# Tuning a nanobody against a bacterial nucleotidyltransferase domain-containing protein

The target is a nucleotidyltransferase domain-containing protein from bacteria.

Target sequence, possibly a single domain: MSKIDIEKLKNEIVERLKPLEPDKIILFGSYAYGKSNEESDIDLYIVTKDDYIPQNVNEKMDLKFRYFKPLENIAKDFGLDFIVHTKPMHQKFIENNSSFAKEIQKGIVLWLRK

Starting nanobody (VHH) binder, numbered sequentially like the target: EVQLLESGGGEVQPGGSLRLSCAASGFTISDYWLSWYRQAPGKQREWVSTIFTAGSTMYAESVKGRFTISRDNAKNTLYLQMSSLRAEDTAVYYCATYDARKFTGYSPGYDYWGQGTLVTVKP

Predicted complex (target, then binder):
């Protein structure tokens, strides 16, 4: 994927997710670090505006599917992998400070609310 | 009558492979988001993987790179190819389906669940 195509893709992702009013969108993985190829997944970390922690299967499914639906047409053309956290899930994730959390925090911030 | 029947479970050594199948009857899977879940004894059911109507896939971090979800619309069947199996993969595996055409931003839950197939990875 060319450099221009990647920038167009980043912009499209943000525009499609904006109506959900996410708190933060981060691109990480190979596309963030310039190591992507045609087989690479687009790795997204999304923090929603929500103040709850999912308590059951339905709430967990809603989180994933709500953020997948606007990206569905992009996902036809590209591998798409993403993690969706509510604000309290994000806080716990950062406080645990795993190597994976550190990797995500080094990603490219595509969107930051206010 | 709607039915989801899982098969392919069994005992396997660490590092081994299994292929799970979920045969659907009474509806056509092509308009559904299709998921695998698993439940180990004494634990909550956890999401494993989903394949969407256009063929894109998502995986839980714990199985990414080891499990592959796929489907065969002609056979009306969902699959989970499991490799590099570990003791922590021991669980009852369930398939679940959701009619993607009715998703409005919130879901009342999956439309159909299978009855499960047991996977045991020996210590």
């Amino acid at each position: 994927m060319s450099k221009i195509d990647i920038e167009k893709l980043k912009n499209e992702i943000v525009e499609r997710l904006k109506p959900l009013e996410p708190d933060k969108i981060i691109l990480f993985g190979s596309y963030a670090y310039g190591k992507s190829n045609e087989e690479s997944d687009i790795d997204l970390y999304i923090v929603t505006k929500d103040d709850y922690i999912p308590q059951n299967v339905n709430e967990k499914m809603d989180l994933k599917f709500r953020y997948f639906k606007p990206l569905e047409n992009i996902a036809k053309d590209f591998g798409l992998d993403f993690i969706v956290h509510t604000k309290p899930m994000h806080q716990k994730f950062i406080e645990n400070n795993s190597s994976f959390a550190k990797e995500i925090q080094k990603g490219i911030v595509l969107w930051l609310r206010k | 009558e709607v039915q989801l029947l899982e098969s392919g479970g069994g005992e396997v050594q660490p590092g081994g492979s299994l292929r799970l199948s979920c045969a659907a009857s009474g509806f056509t899977i092509s308009d559904y988001w299709l998921s695998w879940y698993r439940q180990a004894p004494g634990k909550q059911r956890e999401w494993v993987s989903t394949i969407f109507t256009a063929g894109s896939t998502m995986y839980a971090e714990s199985v990414k790179g080891r499990f592959t979800i796929s489907r065969d619309n002609a056979k009306n069947t969902l699959y989970l190819q499991m490799s590099s199996l570990r003791a922590e993969d021991t669980a009852v595996y369930y398939c679940a389906t959701y009619d993607a055409r009715k998703f409005t931003g919130y879901s009342p839950g999956y439309d159909y669940w299978g009855q499960g197939t047991l996977v045991t990875v020996k210590p």

Every structure and outcome here is a computational prediction, and none was measured in an experiment.

## Step 1

Q: The binder's Phe52, in CDR2, rests against target Phe65 and Phe68, while Ser107 in CDR3 makes a backbone hydrogen bond to target Asp62. What does Phe52→Leu + Ser107→Lys do?

A: Predicted affinity decreases, so the starting design remains the baseline. The variant cannot be placed reliably on the target. Losing an aromatic contact is a plausible cause, but this step cannot separate the two swaps.

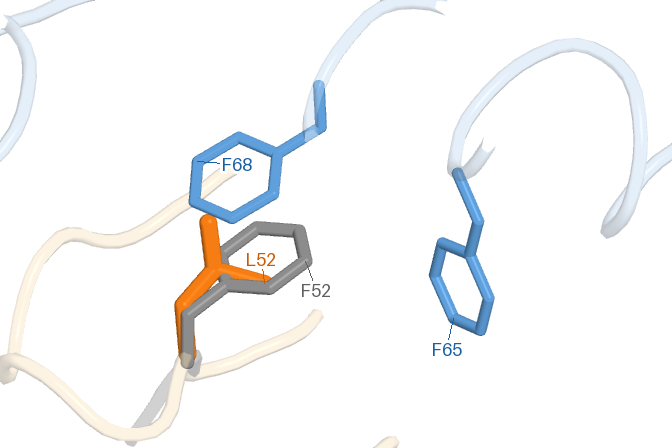
Phe52→Leu overlaid on the earlier pose, with the old side chain gray, the new one orange, and target Phe65 and Phe68 blue. Only one of the repeated predictions is pictured each time, with dashes for its possible hydrogen bonds; the discussion ignores those that don't recur across predictions.

## Step 2

Q: Phe52→Asp replaces the same binder ring with a short, negatively charged side chain. How does that fare beside target Phe65 and Phe68?

A: It is predicted to impair binding severely, and no dependable bound arrangement emerges. Burying a carboxylate against two hydrocarbon rings probably costs it its surrounding water without supplying a polar partner.

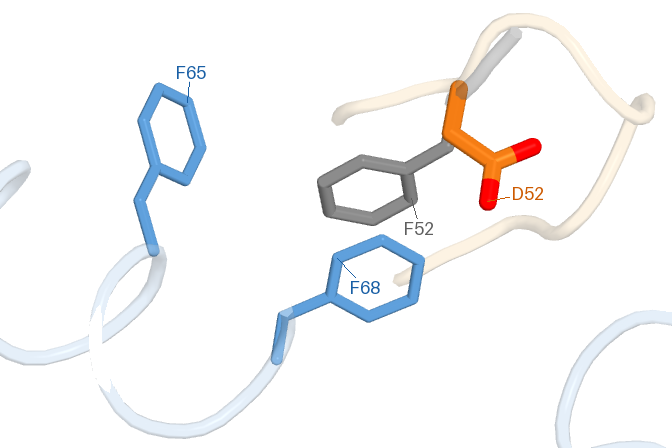
Phe52→Asp overlaid on the earlier pose, beside target Phe65 and Phe68.

## Step 3

Q: The binder's small Ala54, also in CDR2, touches target Lys76. What happens with Ala54→Trp?

A: Predicted affinity decreases. The complex is too uncertain to assign new contacts. A position that accommodates a methyl group may have too little room for tryptophan's double ring.

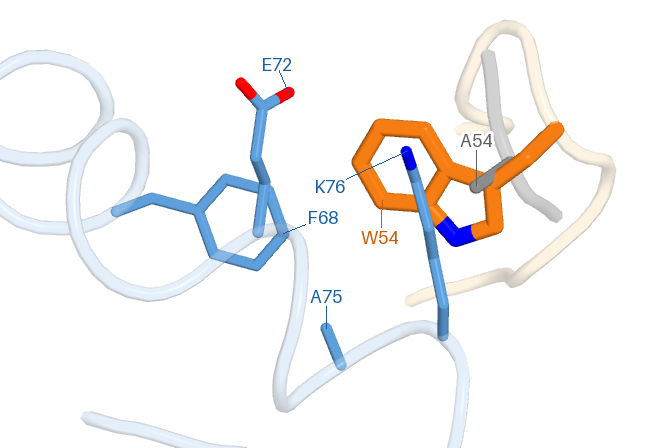
Ala54→Trp with target Phe68, Glu72, Ala75 and Lys76.

## Step 4

Q: Met58 of the binder's CDR2 lies against target Lys64 and Phe82. How does Met58→Tyr compare?

A: Predicted affinity decreases sharply, and the binder's placement becomes unclear. Methionine can bend to follow an uneven surface, which a rigid tyrosine ring may be unable to do here.

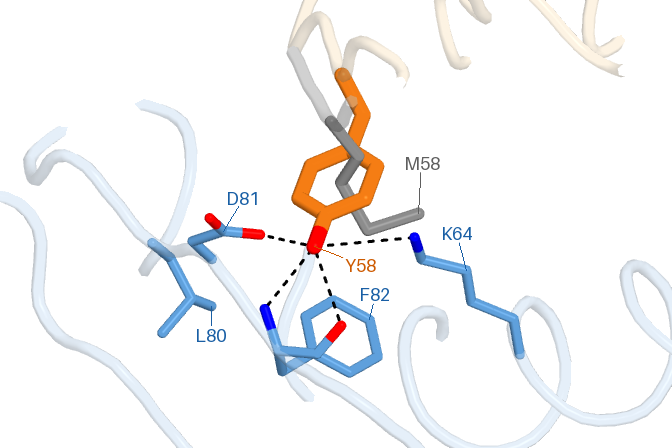
Met58→Tyr with target Lys64, Leu80, Asp81 and Phe82.

## Step 5

Q: In the binder's CDR3, Phe103 contacts target Phe65 and Arg66. What follows from Phe103→Glu?

A: The swap is predicted to impair binding, leaving no trustworthy picture of the interface. Glutamate could in principle pair with the arginine, but losing nonpolar contact with target Phe65 may outweigh that attraction.

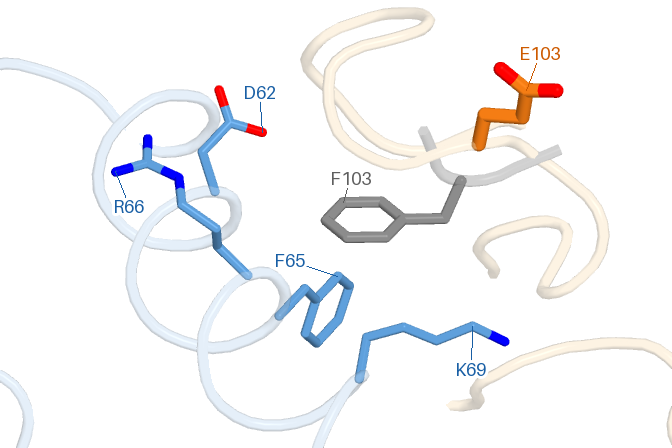
Phe103→Glu overlaid on the earlier pose, with target Asp62, Phe65, Arg66 and Lys69.

## Step 6

Q: Binder Phe52 still meets target Phe65 and Phe68. What does Phe52→Leu do by itself?

A: There is a large decrease in predicted affinity, with no well-defined complex. This swap therefore needs no help from the lysine of step 1 to do harm. Hydrophobicity alone seems insufficient, and the flat shape of the ring probably matters.

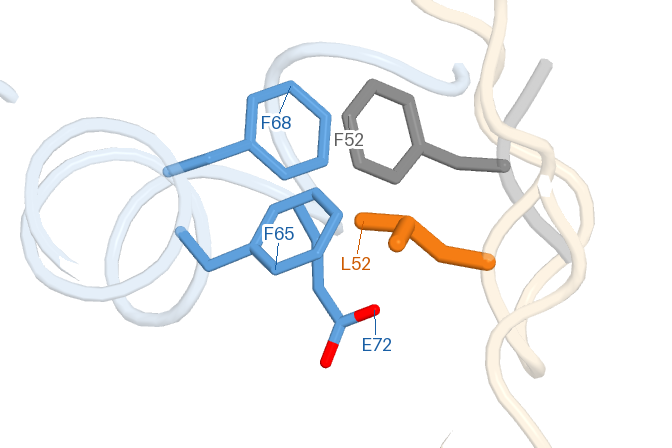
Phe52→Leu with target Phe65, Phe68 and Glu72.

## Step 7

Q: Pro108 in the binder's CDR3 only grazes target Asn58. What is the effect of Pro108→Tyr?

A: Predicted affinity increases, and this design becomes the baseline. Tyr108 makes just light contact with target Asn58 and Asp62, but neighboring binder Ser107 gains a hydrogen bond to Asp62. The benefit may be indirect: removing proline's backbone constraint could let the loop settle more favorably.

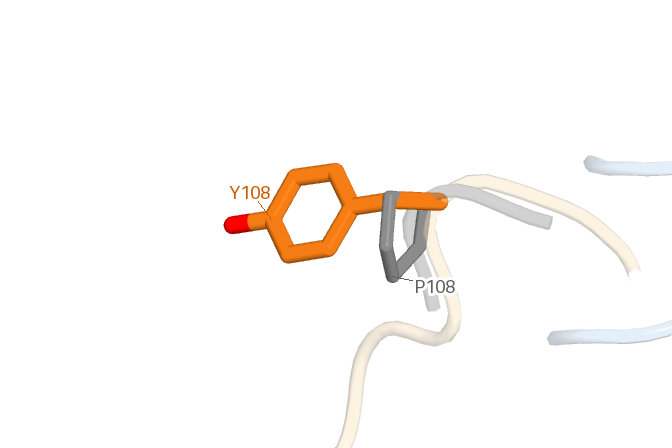
Pro108→Tyr, with no target residue near enough to be drawn.

## Step 8

Q: Thr57 in the binder's CDR2 brushes target Leu80 and Asp81. Where does Thr57→Asn lead?

A: Predicted affinity is essentially unchanged, and the baseline keeps threonine. Asparagine makes the same faint contacts, suggesting that either small polar side chain can serve at this peripheral position.

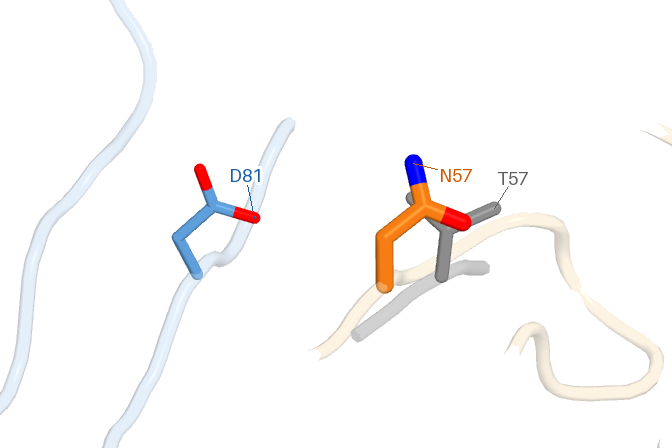
Thr57→Asn beside target Asp81.

## Step 9

Q: Phe52→Tyr adds a hydroxyl to the binder ring that meets target Phe65 and Phe68. How does the design respond?

A: The swap is predicted to impair binding greatly, and no reliable placement is found. The hydroxyl may crowd the site or be buried without a partner. Together with leucine and aspartate, this points to a site selective for both shape and nonpolar character.

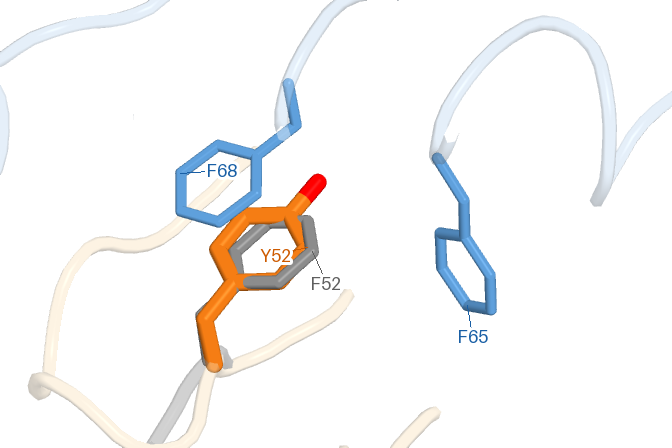
Phe52→Tyr overlaid on the earlier pose, next to target Phe65 and Phe68.

## Step 10

Q: Tyr106 in the binder's CDR3 lightly touches target Asp62 and Arg66. What comes of Tyr106→His?

A: Predicted affinity decreases, although histidine keeps both light contacts. Elsewhere, binder Thr50 and Met58 gain packing, but binder Tyr98 and Ser107 lose contact with target Met61, and binder Glu61 comes near the like-charged target Asp81. These indirect changes may account for the decline.

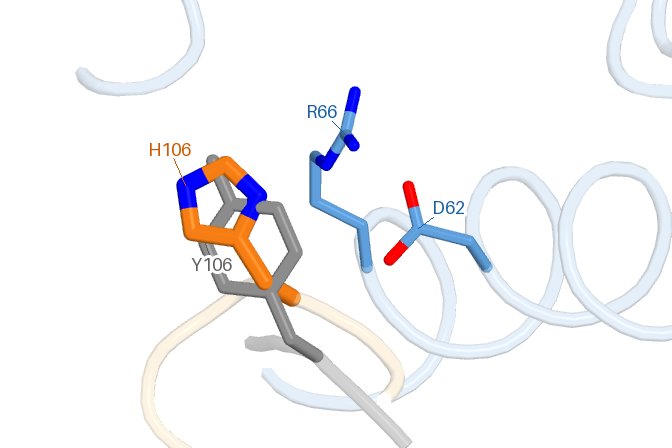
Tyr106→His with target Asp62 and Arg66.

## Step 11

Q: With Tyr108 in the baseline, binder Phe52 continues to lean on target Phe65 and Phe68. What does Phe52→Asp do in this setting?

A: As in step 2, predicted affinity decreases steeply and the bound arrangement is unresolved. The change in CDR3 apparently cannot offset a charge placed against this aromatic patch.

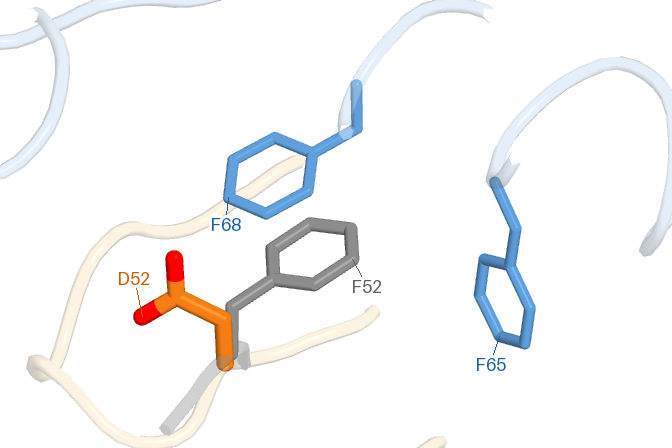
Phe52→Asp superimposed on the earlier pose, with target Phe65 and Phe68.

## Step 12

Q: Binder Phe103 now contacts target Phe65, Arg66 and Lys69, and binder Gly105 makes a backbone hydrogen bond to Arg66. How does Phe103→Leu + Gly105→Pro fare?

A: The pair is predicted to improve binding, and both swaps enter the baseline. Leu103 keeps contact with target Phe65 and Arg66, while Pro105 only skims Arg66, without the hydrogen bond. The binder shifts, bringing its Trp33, Tyr37 and Arg45 against target Glu72, Met61 and Val57, respectively, as some other contacts lapse. Leucine preserves nonpolar character, unlike the earlier glutamate, and proline may stiffen the loop, but neither can be credited alone.

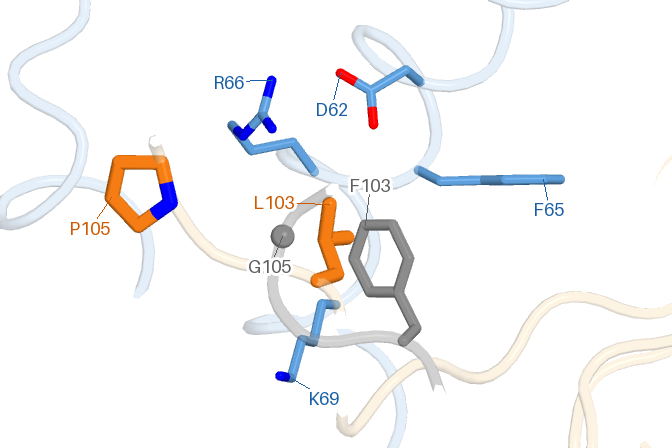
Phe103→Leu + Gly105→Pro with target Asp62, Phe65, Arg66 and Lys69.

## Step 13

Q: In this baseline, binder Ser107 has only marginal contact with target Asp62. What happens with Ser107→Phe?

A: Predicted affinity increases, and the swap is carried forward. Phe107 nestles against target Asn58, Met61, Asp62 and Phe65 and makes a backbone hydrogen bond to Asp62. Binder Phe52 and Ala54 also gain contacts with target Glu72, though binder Trp33 loses some packing. The new ring probably covers a stretch of helix that serine is too small to fill.

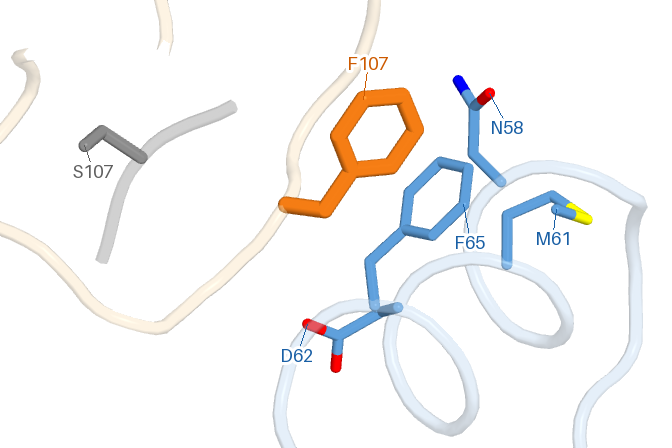
Ser107→Phe with target Asn58, Met61, Asp62 and Phe65, the old binder overlaid on the new pose.

## Step 14

Q: Binder Phe107 spans target Asn58, Met61, Asp62 and Phe65. What does a different aromatic ring, Phe107→His, bring?

A: It is predicted to impair binding. Histidine holds no consistent target contact, the binder shifts, and its Lys102 loses a backbone hydrogen bond to target Lys69. Like serine, histidine is smaller and more polar than phenylalanine, which suggests that this spot rewards a broad hydrophobic surface.

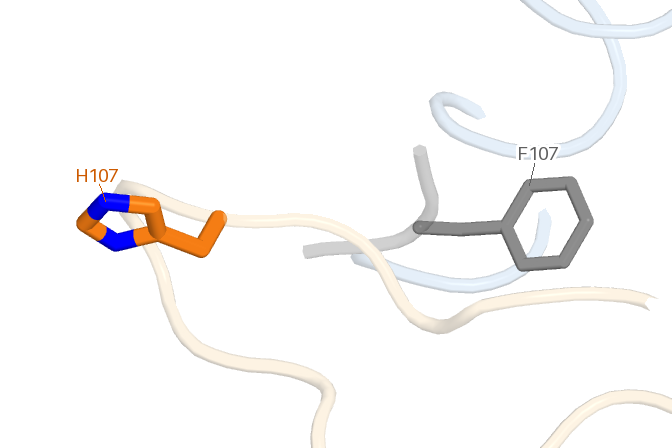
Phe107→His, with the old binder overlaid on the new pose and no target residue near enough to be drawn.

## Step 15

Q: Binder Phe52 now touches target Phe65, Phe68 and Glu72, while binder Tyr108 just reaches target Asn58. What is the result of Phe52→Tyr + Tyr108→Pro?

A: Predicted affinity decreases greatly, and no contacts can be assigned with confidence. The pair repeats the swap of step 9 and reverses that of step 7, so both may contribute, though their shares here are unknown.

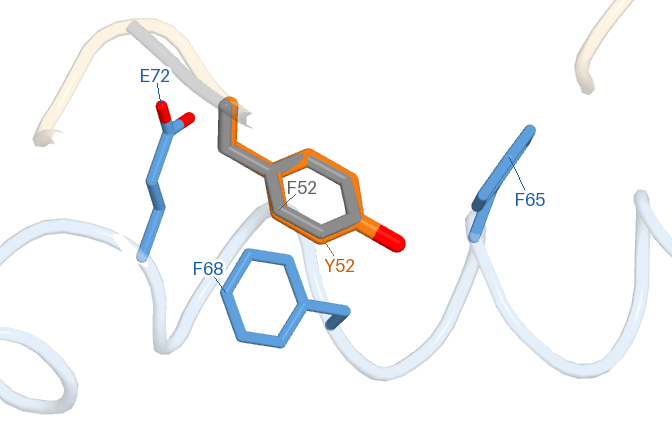
Phe52→Tyr overlaid on the earlier pose, with target Phe65, Phe68 and Glu72.

## Step 16

Q: In the current baseline, binder Pro105 sits against target Leu20. How does Pro105→Ile compare?

A: This swap is predicted to impair binding. Isoleucine loses the Leu20 contact and merely grazes target Asp62 and Arg66. Backbone hydrogen bonds from binder Thr53 to target Glu72 and from binder Lys102 to target Lys69 also disappear. Proline may hold a loop shape that a hydrophobic side chain alone cannot maintain.

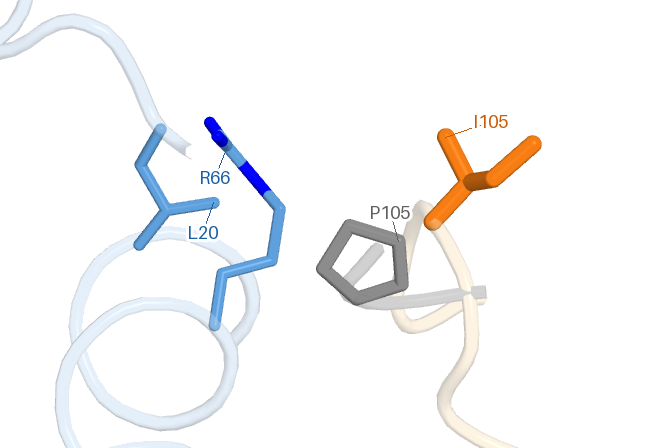
Pro105→Ile with target Leu20 and Arg66.

## Step 17

Q: Thr50 in the binder's CDR2 contacts target Phe65, and binder Tyr106 now lies against target Arg66. What does Thr50→Ile + Tyr106→Asp do?

A: Predicted affinity decreases sharply. Both new residues keep those partners, and both pairings look chemically reasonable, so the local contacts do not explain the result. Farther away, binder Trp47 loses target Lys64, and binder Phe52 and Ala54 lose interactions with target Glu72. Either swap, or both, could be responsible.

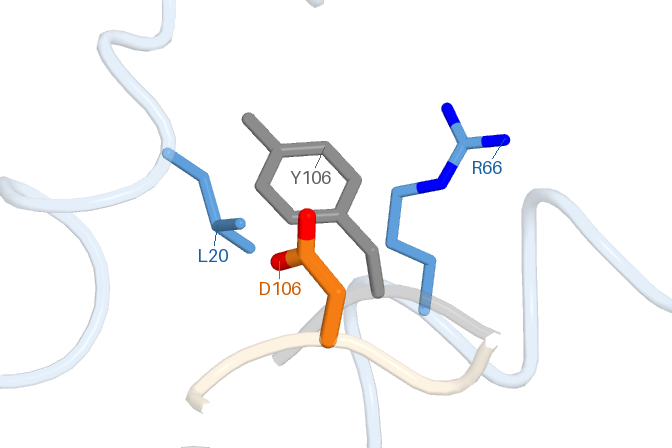
Tyr106→Asp with target Leu20 and Arg66, the old binder overlaid on the new pose.

## Step 18

Q: Binder Ala54 touches target Glu72 and Lys76, with a backbone hydrogen bond to Glu72, and binder Pro105 meets target Leu20. What follows from Ala54→Thr + Pro105→Leu?

A: Together they are predicted to impair binding. Thr54 keeps the packing but not the hydrogen bond, while Leu105 trades Leu20 for glancing contact with target Asp62 and Arg66. Binder Trp33 and Thr53 also lose hydrogen bonds to Glu72. The resemblance to step 16 suggests that losing proline contributes, although threonine's extra bulk may matter too.

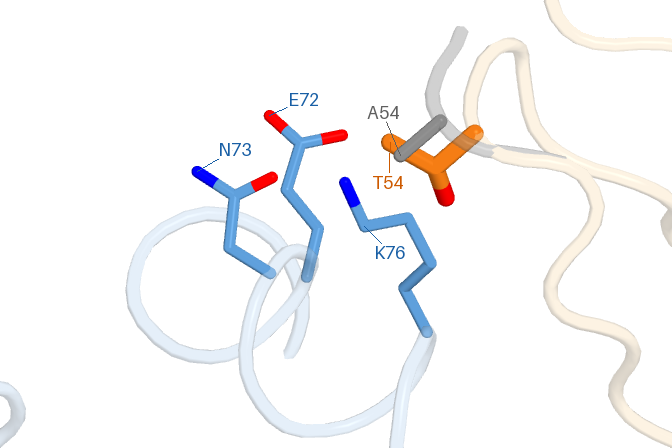
Ala54→Thr with target Glu72, Asn73 and Lys76.

## Step 19

Q: Trp33 in the binder's CDR1 rests on target Phe65 and Lys69 and hydrogen bonds to target Glu72. What is the effect of Trp33→Ile?

A: A large decrease in predicted affinity follows, and the binder has no clear placement. Isoleucine offers neither tryptophan's broad face nor its ring NH, so it probably gives up both packing and hydrogen bonding.

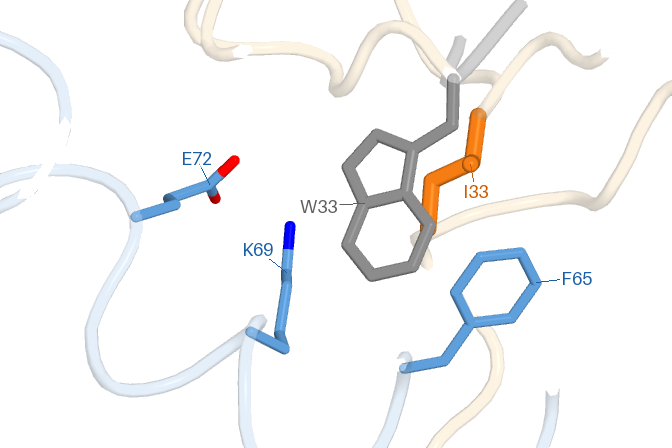
Trp33→Ile with target Phe65, Lys69 and Glu72.

## What the predictions favor

The best design is the baseline from step 13, carrying Phe103→Leu + Gly105→Pro + Ser107→Phe + Pro108→Tyr, all in CDR3. It is predicted to bind far better than the start, and its interface is modelled with confidence.

Its sequence: EVQLLESGGGEVQPGGSLRLSCAASGFTISDYWLSWYRQAPGKQREWVSTIFTAGSTMYAESVKGRFTISRDNAKNTLYLQMSSLRAEDTAVYYCATYDARKLTPYFYGYDYWGQGTLVTVKP

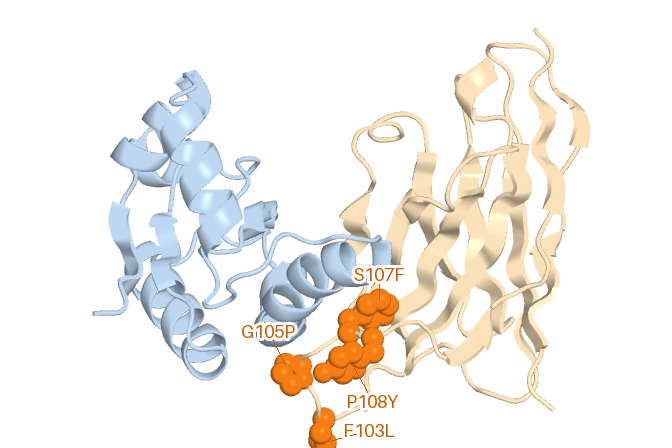
The whole complex, with the target pale blue, the binder pale orange, and side chains that differ from the start as orange spheres.

The predictions favor a binder that covers the target's helical patch of Met61, Phe65 and Phe68 with hydrophobic side chains. Three binder rings are central: Trp33, which combines packing with a hydrogen bond; Phe52, where leucine, aspartate and tyrosine all fare far worse; and Phe107, which outperforms serine and histidine. Binder Trp47, Thr50 and a flexible Met58 add to this cover.

Around that core, the favored design hydrogen bonds to target Glu72 through Trp33, Thr53 and Ala54, and to target Lys69 through the backbone of Ala100, Lys102 and Thr104. Loop shape therefore seems important. In the binder, the predictions favor a small residue at 54, proline at 105, tyrosine at 106, tyrosine over proline at 108, and a nonpolar residue at 103. They disfavor acidic side chains at 52 and 103, bulky rings at 54 and 58, and smaller replacements for the three central rings.